The target is the molybdopterin synthase sulfur carrier subunit from Saprolegniaceae.

Target sequence: MVVVVKVLYFAAAREMVGRREESLELQPTNEDERVTTETLRRILCEKYPRAAQYLKDITIAINLEYVAEGDVREIAHGDEVALIPPISGG

Starting nanobody, numbered sequentially like the target rather than by an antibody scheme: QVQLQESGGGLVQPGGSLRLSCAASGFISKYDEYSWVRQAPGEGREWVSSILTHFGAPWYADSVKGRFTIARDNVKNTLYLLMDSLKSDDTAVYYCAKSDPYSESLDYDYWGQGTQVTVSS

The two are predicted to dock like this:
Amino acid sequence: MVVVVKVLYFAAAREMVGRREESLELQPTNEDERVTTETLRRILCEKYPRAAQYLKDITIAINLEYVAEGDVREIAHGDEVALIPPISGG
Amino acid sequence: QVQLQESGGGLVQPGGSLRLSCAASGFISKYDEYSWVRQAPGEGREWVSSILTHFGAPWYADSVKGRFTIARDNVKNTLYLLMDSLKSDDTAVYYCAKSDPYSESLDYDYWGQGTQVTVSS
């Protein structure tokens, strides 16, 4: 099954990527067929290698809900995924 | 239509404080991002601070970290910039701006008229 998500880029992430948003097709890695936040991070880092060190650990939210640091969440077709850079005070 | 109106600017001595306000109407996106941008005489626009309103996630330029605080009052639909420890380099017209996350443009989609902040001894 093909999973397509809308990725939203905020603050420094928007500046580094050069876009506010895009539709991104997430291809399963192998026969696992599961698409997760790790799949998304890999594809983003491959697509934007100059930003990879920034994007690999960036905070994400799926459908307005933060994904806790270190968590791996399944991503469904039609999800909206926000890339939210570290806050300045942290 | 989104409308933005800034207020709260003025003349202040170095080390002083000001609170800027931006009255906003027409909020329509759950991923709205609001920004303060300033422009000193004869210079380009400089990003100061942003907030992603649903998440309450603030960002600041290095030049203002620890001195400025961005906040939003959801009840009044008002964006604030609390400015402490003001320096002469902070002298500028301060604009409130809004980005539509679904827009293809990287420019801010909506701007206020600006409010003058002058820091002089």

All structures and changes in binding here are computed predictions, not measurements.

## Design 1: Y31F

The Y31F variant is predicted to bind less strongly than the starting nanobody, which remains the template. In CDR1, Y31 rests against target L8, F10, L64, E80 and A82 and hydrogen-bonds to the L64 backbone. Phenylalanine keeps the ring but lacks the hydroxyl, and the variant has no reliable pose, so that polar anchor may matter.

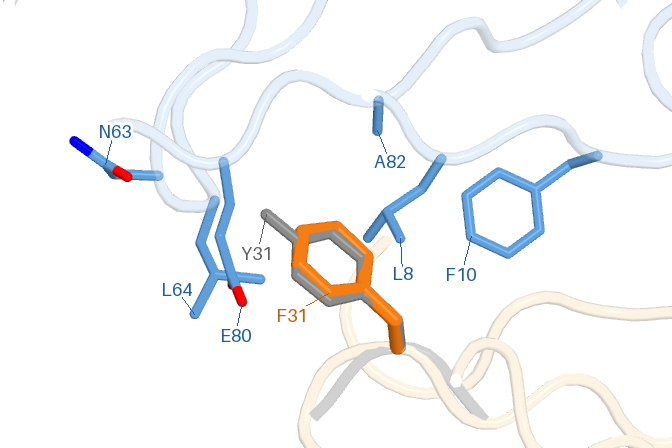
Y31F beside target L8, F10, L64 and E80, with the old side chain gray, the new one orange and target residues blue. Each close-up shows one of several predicted models, with close polar atoms joined by dashes; the text goes by what most predictions agree on, which may be fewer bonds.

## Design 2: Y102R

For Y102R, the call is no difference in predicted binding. In CDR3, Y102 contacts target L8 and hydrogen-bonds to E80, whereas arginine only grazes target E21. Binder P101 also leaves target F10, while binder S99 settles against target R20, perhaps offsetting the losses. The template keeps tyrosine.

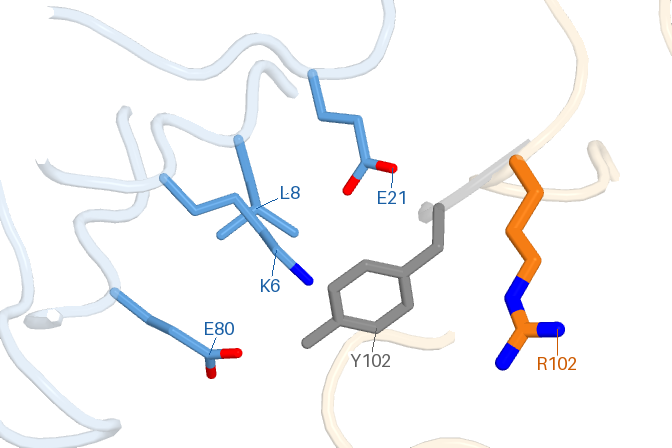
Y102R with target K6, L8, E21 and E80.

## Design 3: F55W, Y102W, S105T

The combination of F55W, Y102W and S105T is predicted to lower affinity and is dropped. In the template, F55 of CDR2 lies against target A61, L64, Y66 and I84, and the backbone of binder S105 bonds to target R20. The bulkier tryptophans may fit poorly, but without a dependable pose or separate tests, no one substitution can be blamed.

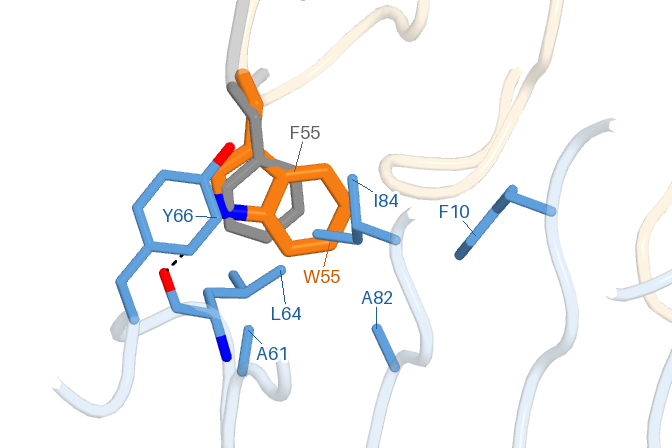
F55W with target A61, L64, Y66 and I84.

## Design 4: A57Y

It seems from the prediction that A57Y binds less strongly than the template, so alanine stays. This small CDR2 residue just brushes target Y66, I84 and I87. There may be too little room for a ring, though the variant cannot be placed with enough certainty to tell.

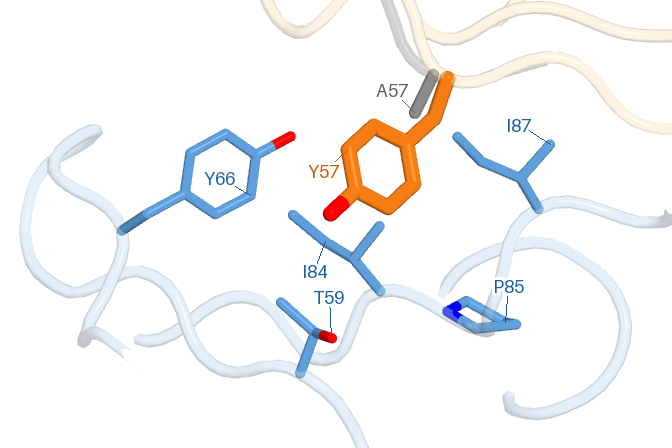
A57Y with target Y66, I84 and I87.

## Design 5: H54Y

The call on H54Y is no change in predicted binding, and it is not adopted here. Either ring at this CDR2 position leans on target L64, which suggests they do a similar job. Binder Y31 loses its bond to the target L64 backbone and its contact with A82, at no apparent net cost.

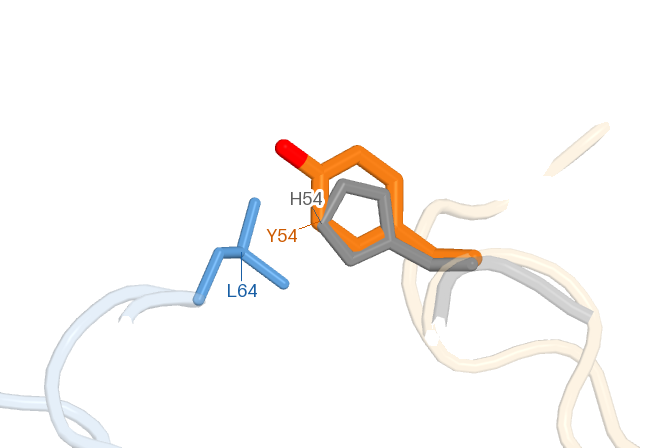
H54Y beside target L64.

## Design 6: S99Y

S99Y is predicted to enhance affinity and becomes the template. Serine in CDR3 hydrogen-bonds to target R20, while tyrosine lies against both R14 and R20. Aromatic rings pair well with arginine's flat guanidinium group and aliphatic stem, a plausible source of the gain.

Hydrogen bonds also shift nearby. Binder Y31 switches from target L64 to E80, binder E33 reaches the target A11 backbone, and binder D100 gains a backbone bond to target R20 as binder L106 loses its own.

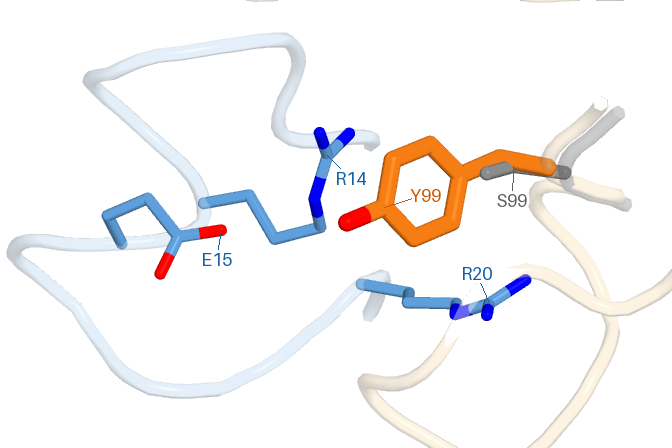
S99Y with target R14, E15 and R20.

## Design 7: H54Y, Y99D, P101V

With H54Y, Y99D and P101V, the nanobody is expected to bind less strongly than the template, which stands. No trustworthy pose emerges. Removing the Y99 ring from target R14 and R20 is the natural suspect, even though aspartate complements their charge. H54Y alone is neutral in design 5 and binder P101 only skims the target, but neither can be excluded.

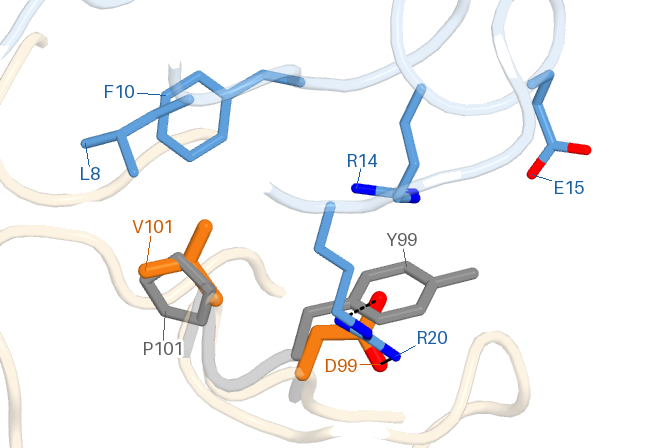
Y99D and P101V with target L8, F10, R14 and R20.

## Design 8: F55R, D107Y, D109E

For F55R, D107Y and D109E together, the call is far worse predicted binding, and none is kept. F55R puts a charge where phenylalanine covers the target's largely hydrophobic A61, L64, Y66 and I84. The other substitutions alter partners of target R20, which takes a backbone hydrogen bond from binder D107 and a salt bridge from D109. With the pose uncertain, either region could be responsible.

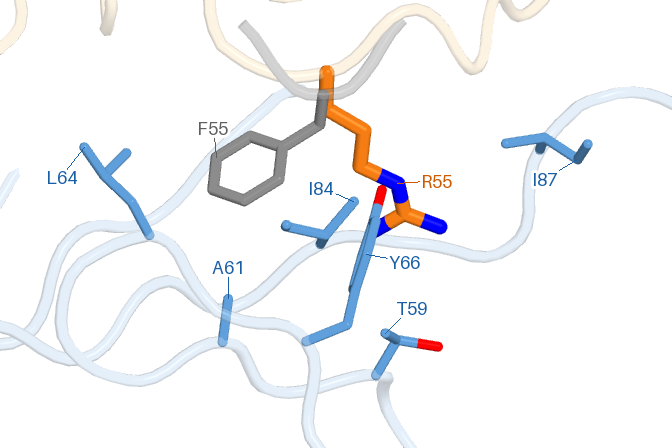
F55R laid onto the template's pose, with target A61, L64, Y66 and I84.

## Design 9: E104S

E104S is modelled as preserving affinity, and the template is unchanged. Neither side chain at this CDR3 position makes a lasting contact with the target, which probably explains the tolerance. Small shifts elsewhere include binder Y31 bonding to the target L64 backbone instead of E80.

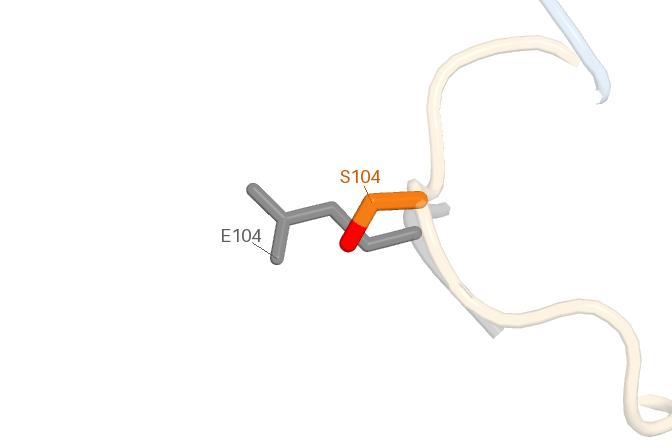
E104S, with no target residue near enough to draw.

## Design 10: W59E

The W59E variant appears to bind far less strongly than the template in the prediction, and is discarded. W59 in CDR2 nestles against target A11, I84, P85 and I87 and hydrogen-bonds to the backbone of P85 and P86. Glutamate offers a charge in place of a broad ring, probably a poor match for this nonpolar surface, and no convincing pose results.

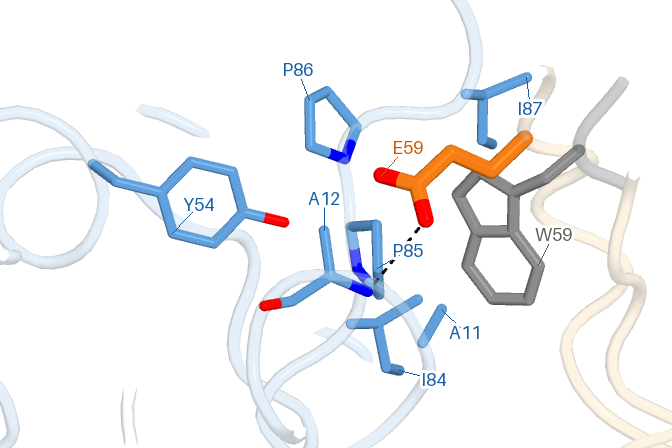
W59E with target A11, I84, P85, P86 and I87.

## Design 11: W59S

W59S gets a call of far worse predicted binding, again without a settled pose. Serine is small and neutral, so unwanted charge cannot explain both results. The likelier common cause is losing tryptophan's fit against target A11 and the I84 to I87 stretch. The template keeps W59.

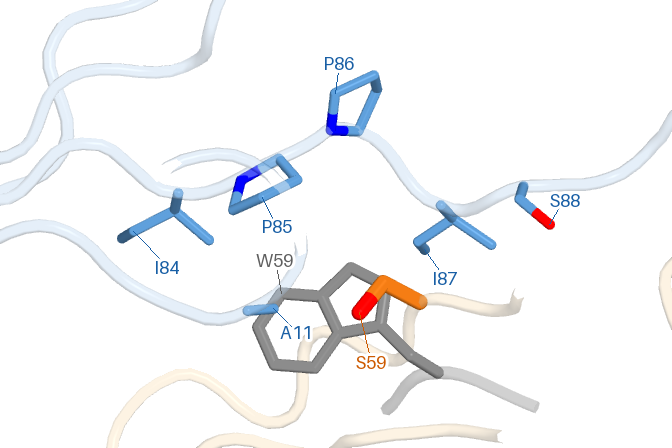
W59S with target A11 and I84 through S88.

## Design 12: D100E, Y102H, D109W

Combining D100E, Y102H and D109W lowers predicted affinity, so the set is left behind. In the template, target R20 bonds to the binder's D100 backbone and pairs with its D109, while binder Y102 bonds to target E80. Tryptophan cannot replace the D109 salt bridge, which may contribute, but the variant's placement is too uncertain to say.

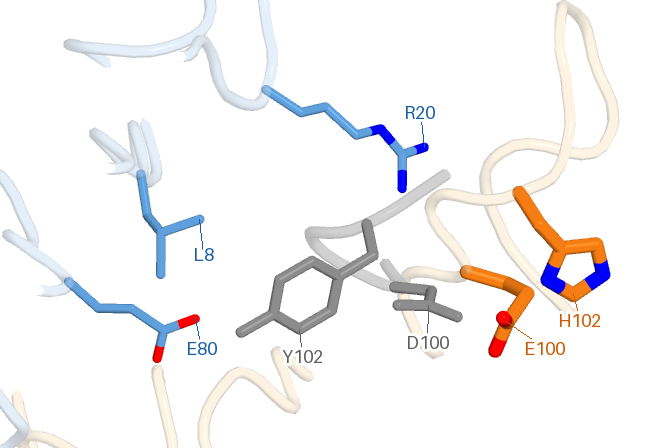
Y102H and D100E laid onto the template's pose, with target L8, R20 and E80.

## Design 13: S103G

It seems that S103G binds more strongly than the template, as modelled, and it is carried forward. Serine rests on target R20, whereas glycine makes a backbone hydrogen bond to target E21. Neighbouring binder Y102 now contacts E21 too, although binder Y31 loses its bond to target E80. Glycine's backbone freedom may let CDR3 sit better against this strand.

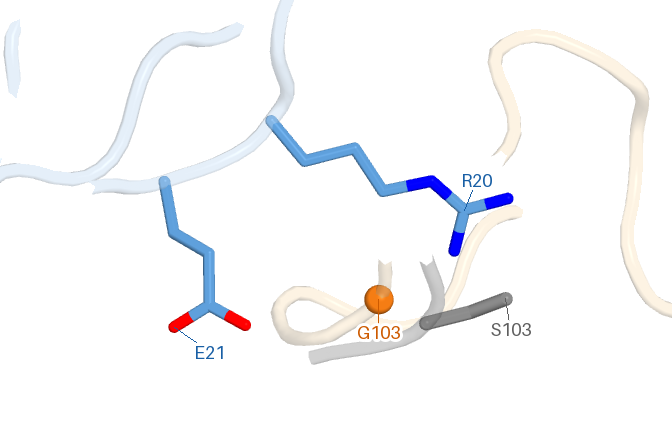
S103G with target R20 and E21.

## Design 14: Y31W, A57G, Y102D

The call for Y31W, A57G and Y102D is far worse predicted binding, and the template stands. Binder W31 still covers target L8, F10 and L64, and binder G57 only grazes target I87. Binder D102 gives up tyrosine's contacts with target L8 and E80, gaining a salt bridge to K6 but sitting near the like-charged E21.

In CDR2, L52, H54 and P58 lose their packing against target I84, L64 and I87, respectively. Repulsion and a loosened CDR2 could both contribute, but the substitutions are not separated.

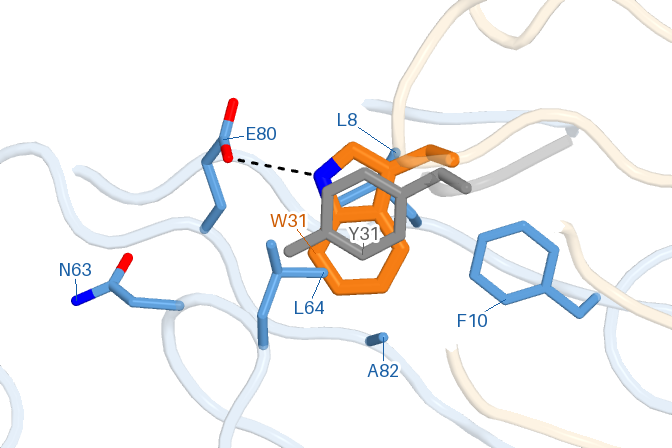
Y31W with target L8, F10, L64, E80 and A82.

## Design 15: P58T

P58T comes out as affinity-enhancing in the prediction and joins the template. Threonine keeps this CDR2 position's backbone-to-backbone hydrogen bond with target S88 but loses proline's contact with target I87. Binder Y31 regains its bond to target E80. These contacts do not clearly explain the gain.

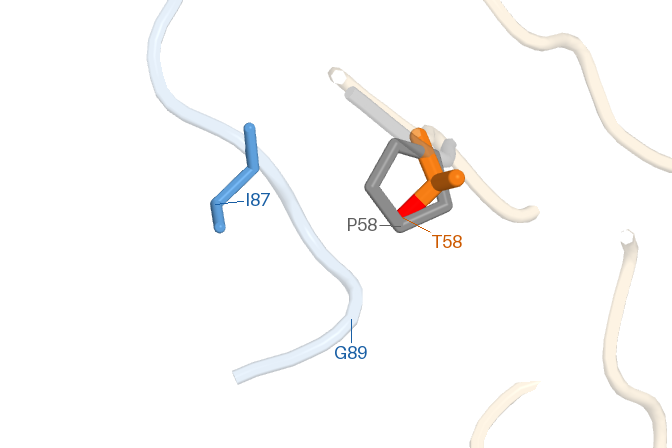
P58T with target I87 and G89.

## Design 16: D109E

The D109E variant is expected to bind less strongly than the template, so aspartate stays. Both acids form a salt bridge from CDR3 to target R20, leaving no obvious cause in the contacts. Glutamate's extra methylene might make the pairing less favorable in geometry or flexibility.

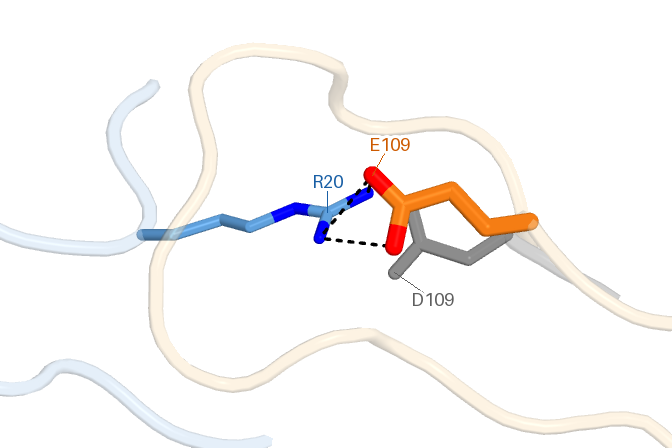
D109E beside target R20.

## Design 17: Y34F, H54Y, P101K

For Y34F, H54Y and P101K, the call is better predicted binding, and all are kept. Binder position 34 has no stable target contact either way. Binder Y54 still leans on target L64, though without the bond histidine makes to its backbone. Where proline only skims the surface, binder K101 lies along target L8 and forms a salt bridge with E80.

Binder Y102 adds contacts with target K6 and R20, and binder E33 with target F10, while binder Y31 and D107 lose hydrogen bonds. Lysine's nonpolar stem and charged tip make it a plausible driver, but it is never tested alone.

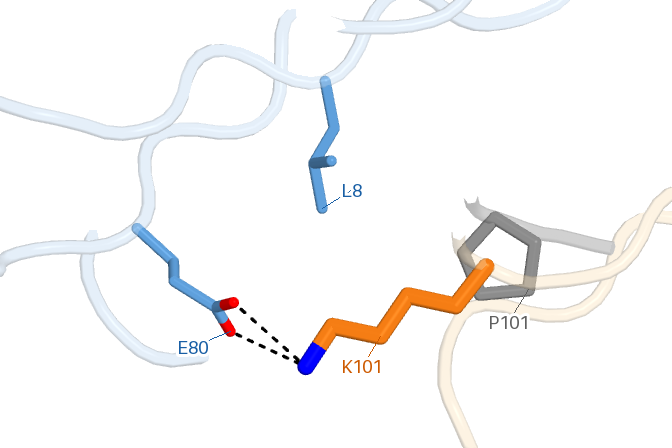
P101K with target L8 and E80.

## What the predictions favor

Design 17 is the best overall, carrying Y34F, H54Y, P58T, S99Y, P101K and S103G. Its predicted binding is far better than the starting nanobody's, and its interface is modelled with confidence.

Final sequence: QVQLQESGGGLVQPGGSLRLSCAASGFISKYDEFSWVRQAPGEGREWVSSILTYFGATWYADSVKGRFTIARDNVKNTLYLLMDSLKSDDTAVYYCAKYDKYGESLDYDYWGQGTQVTVSS

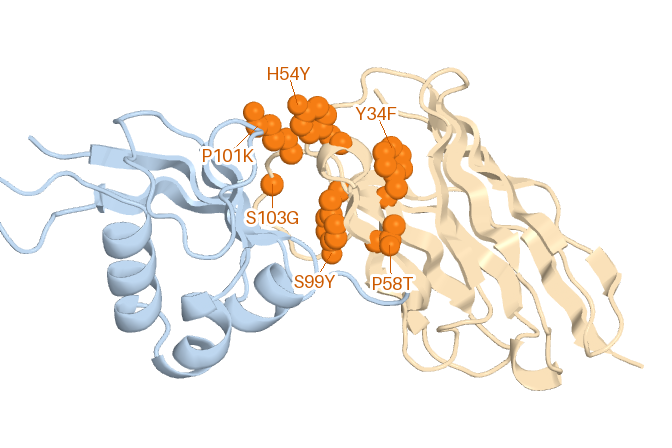
The final complex, with the target pale blue, the binder pale orange and side chains that differ from the start as orange spheres.

The predictions favor aromatic side chains over the target's nonpolar surface: binder W59 against target A11, I84, P85 and I87, binder Y31 against target L8, F10 and L64, and binder F55 against target A61, L64, Y66 and I84. The evidence is strongest for W59, whereas F55 is only changed in combinations.

In CDR3, they favor tyrosine at 99 against target R14 and R20, the short acid D109 paired with target R20, and glycine at 103 beside target E21. Lysine at 101 facing target E80 is promising but less certain. In CDR2, threonine is preferred to proline at 58. Binder positions 54 and 104 tolerate the single substitutions tried.

The changes to avoid are a small or acidic residue at binder position 59, removing the Y31 hydroxyl, a bulky ring at 57 and lengthening D109. A positive charge at 55 and an acid at 102 also look unfavorable, though only on the evidence of combined substitutions.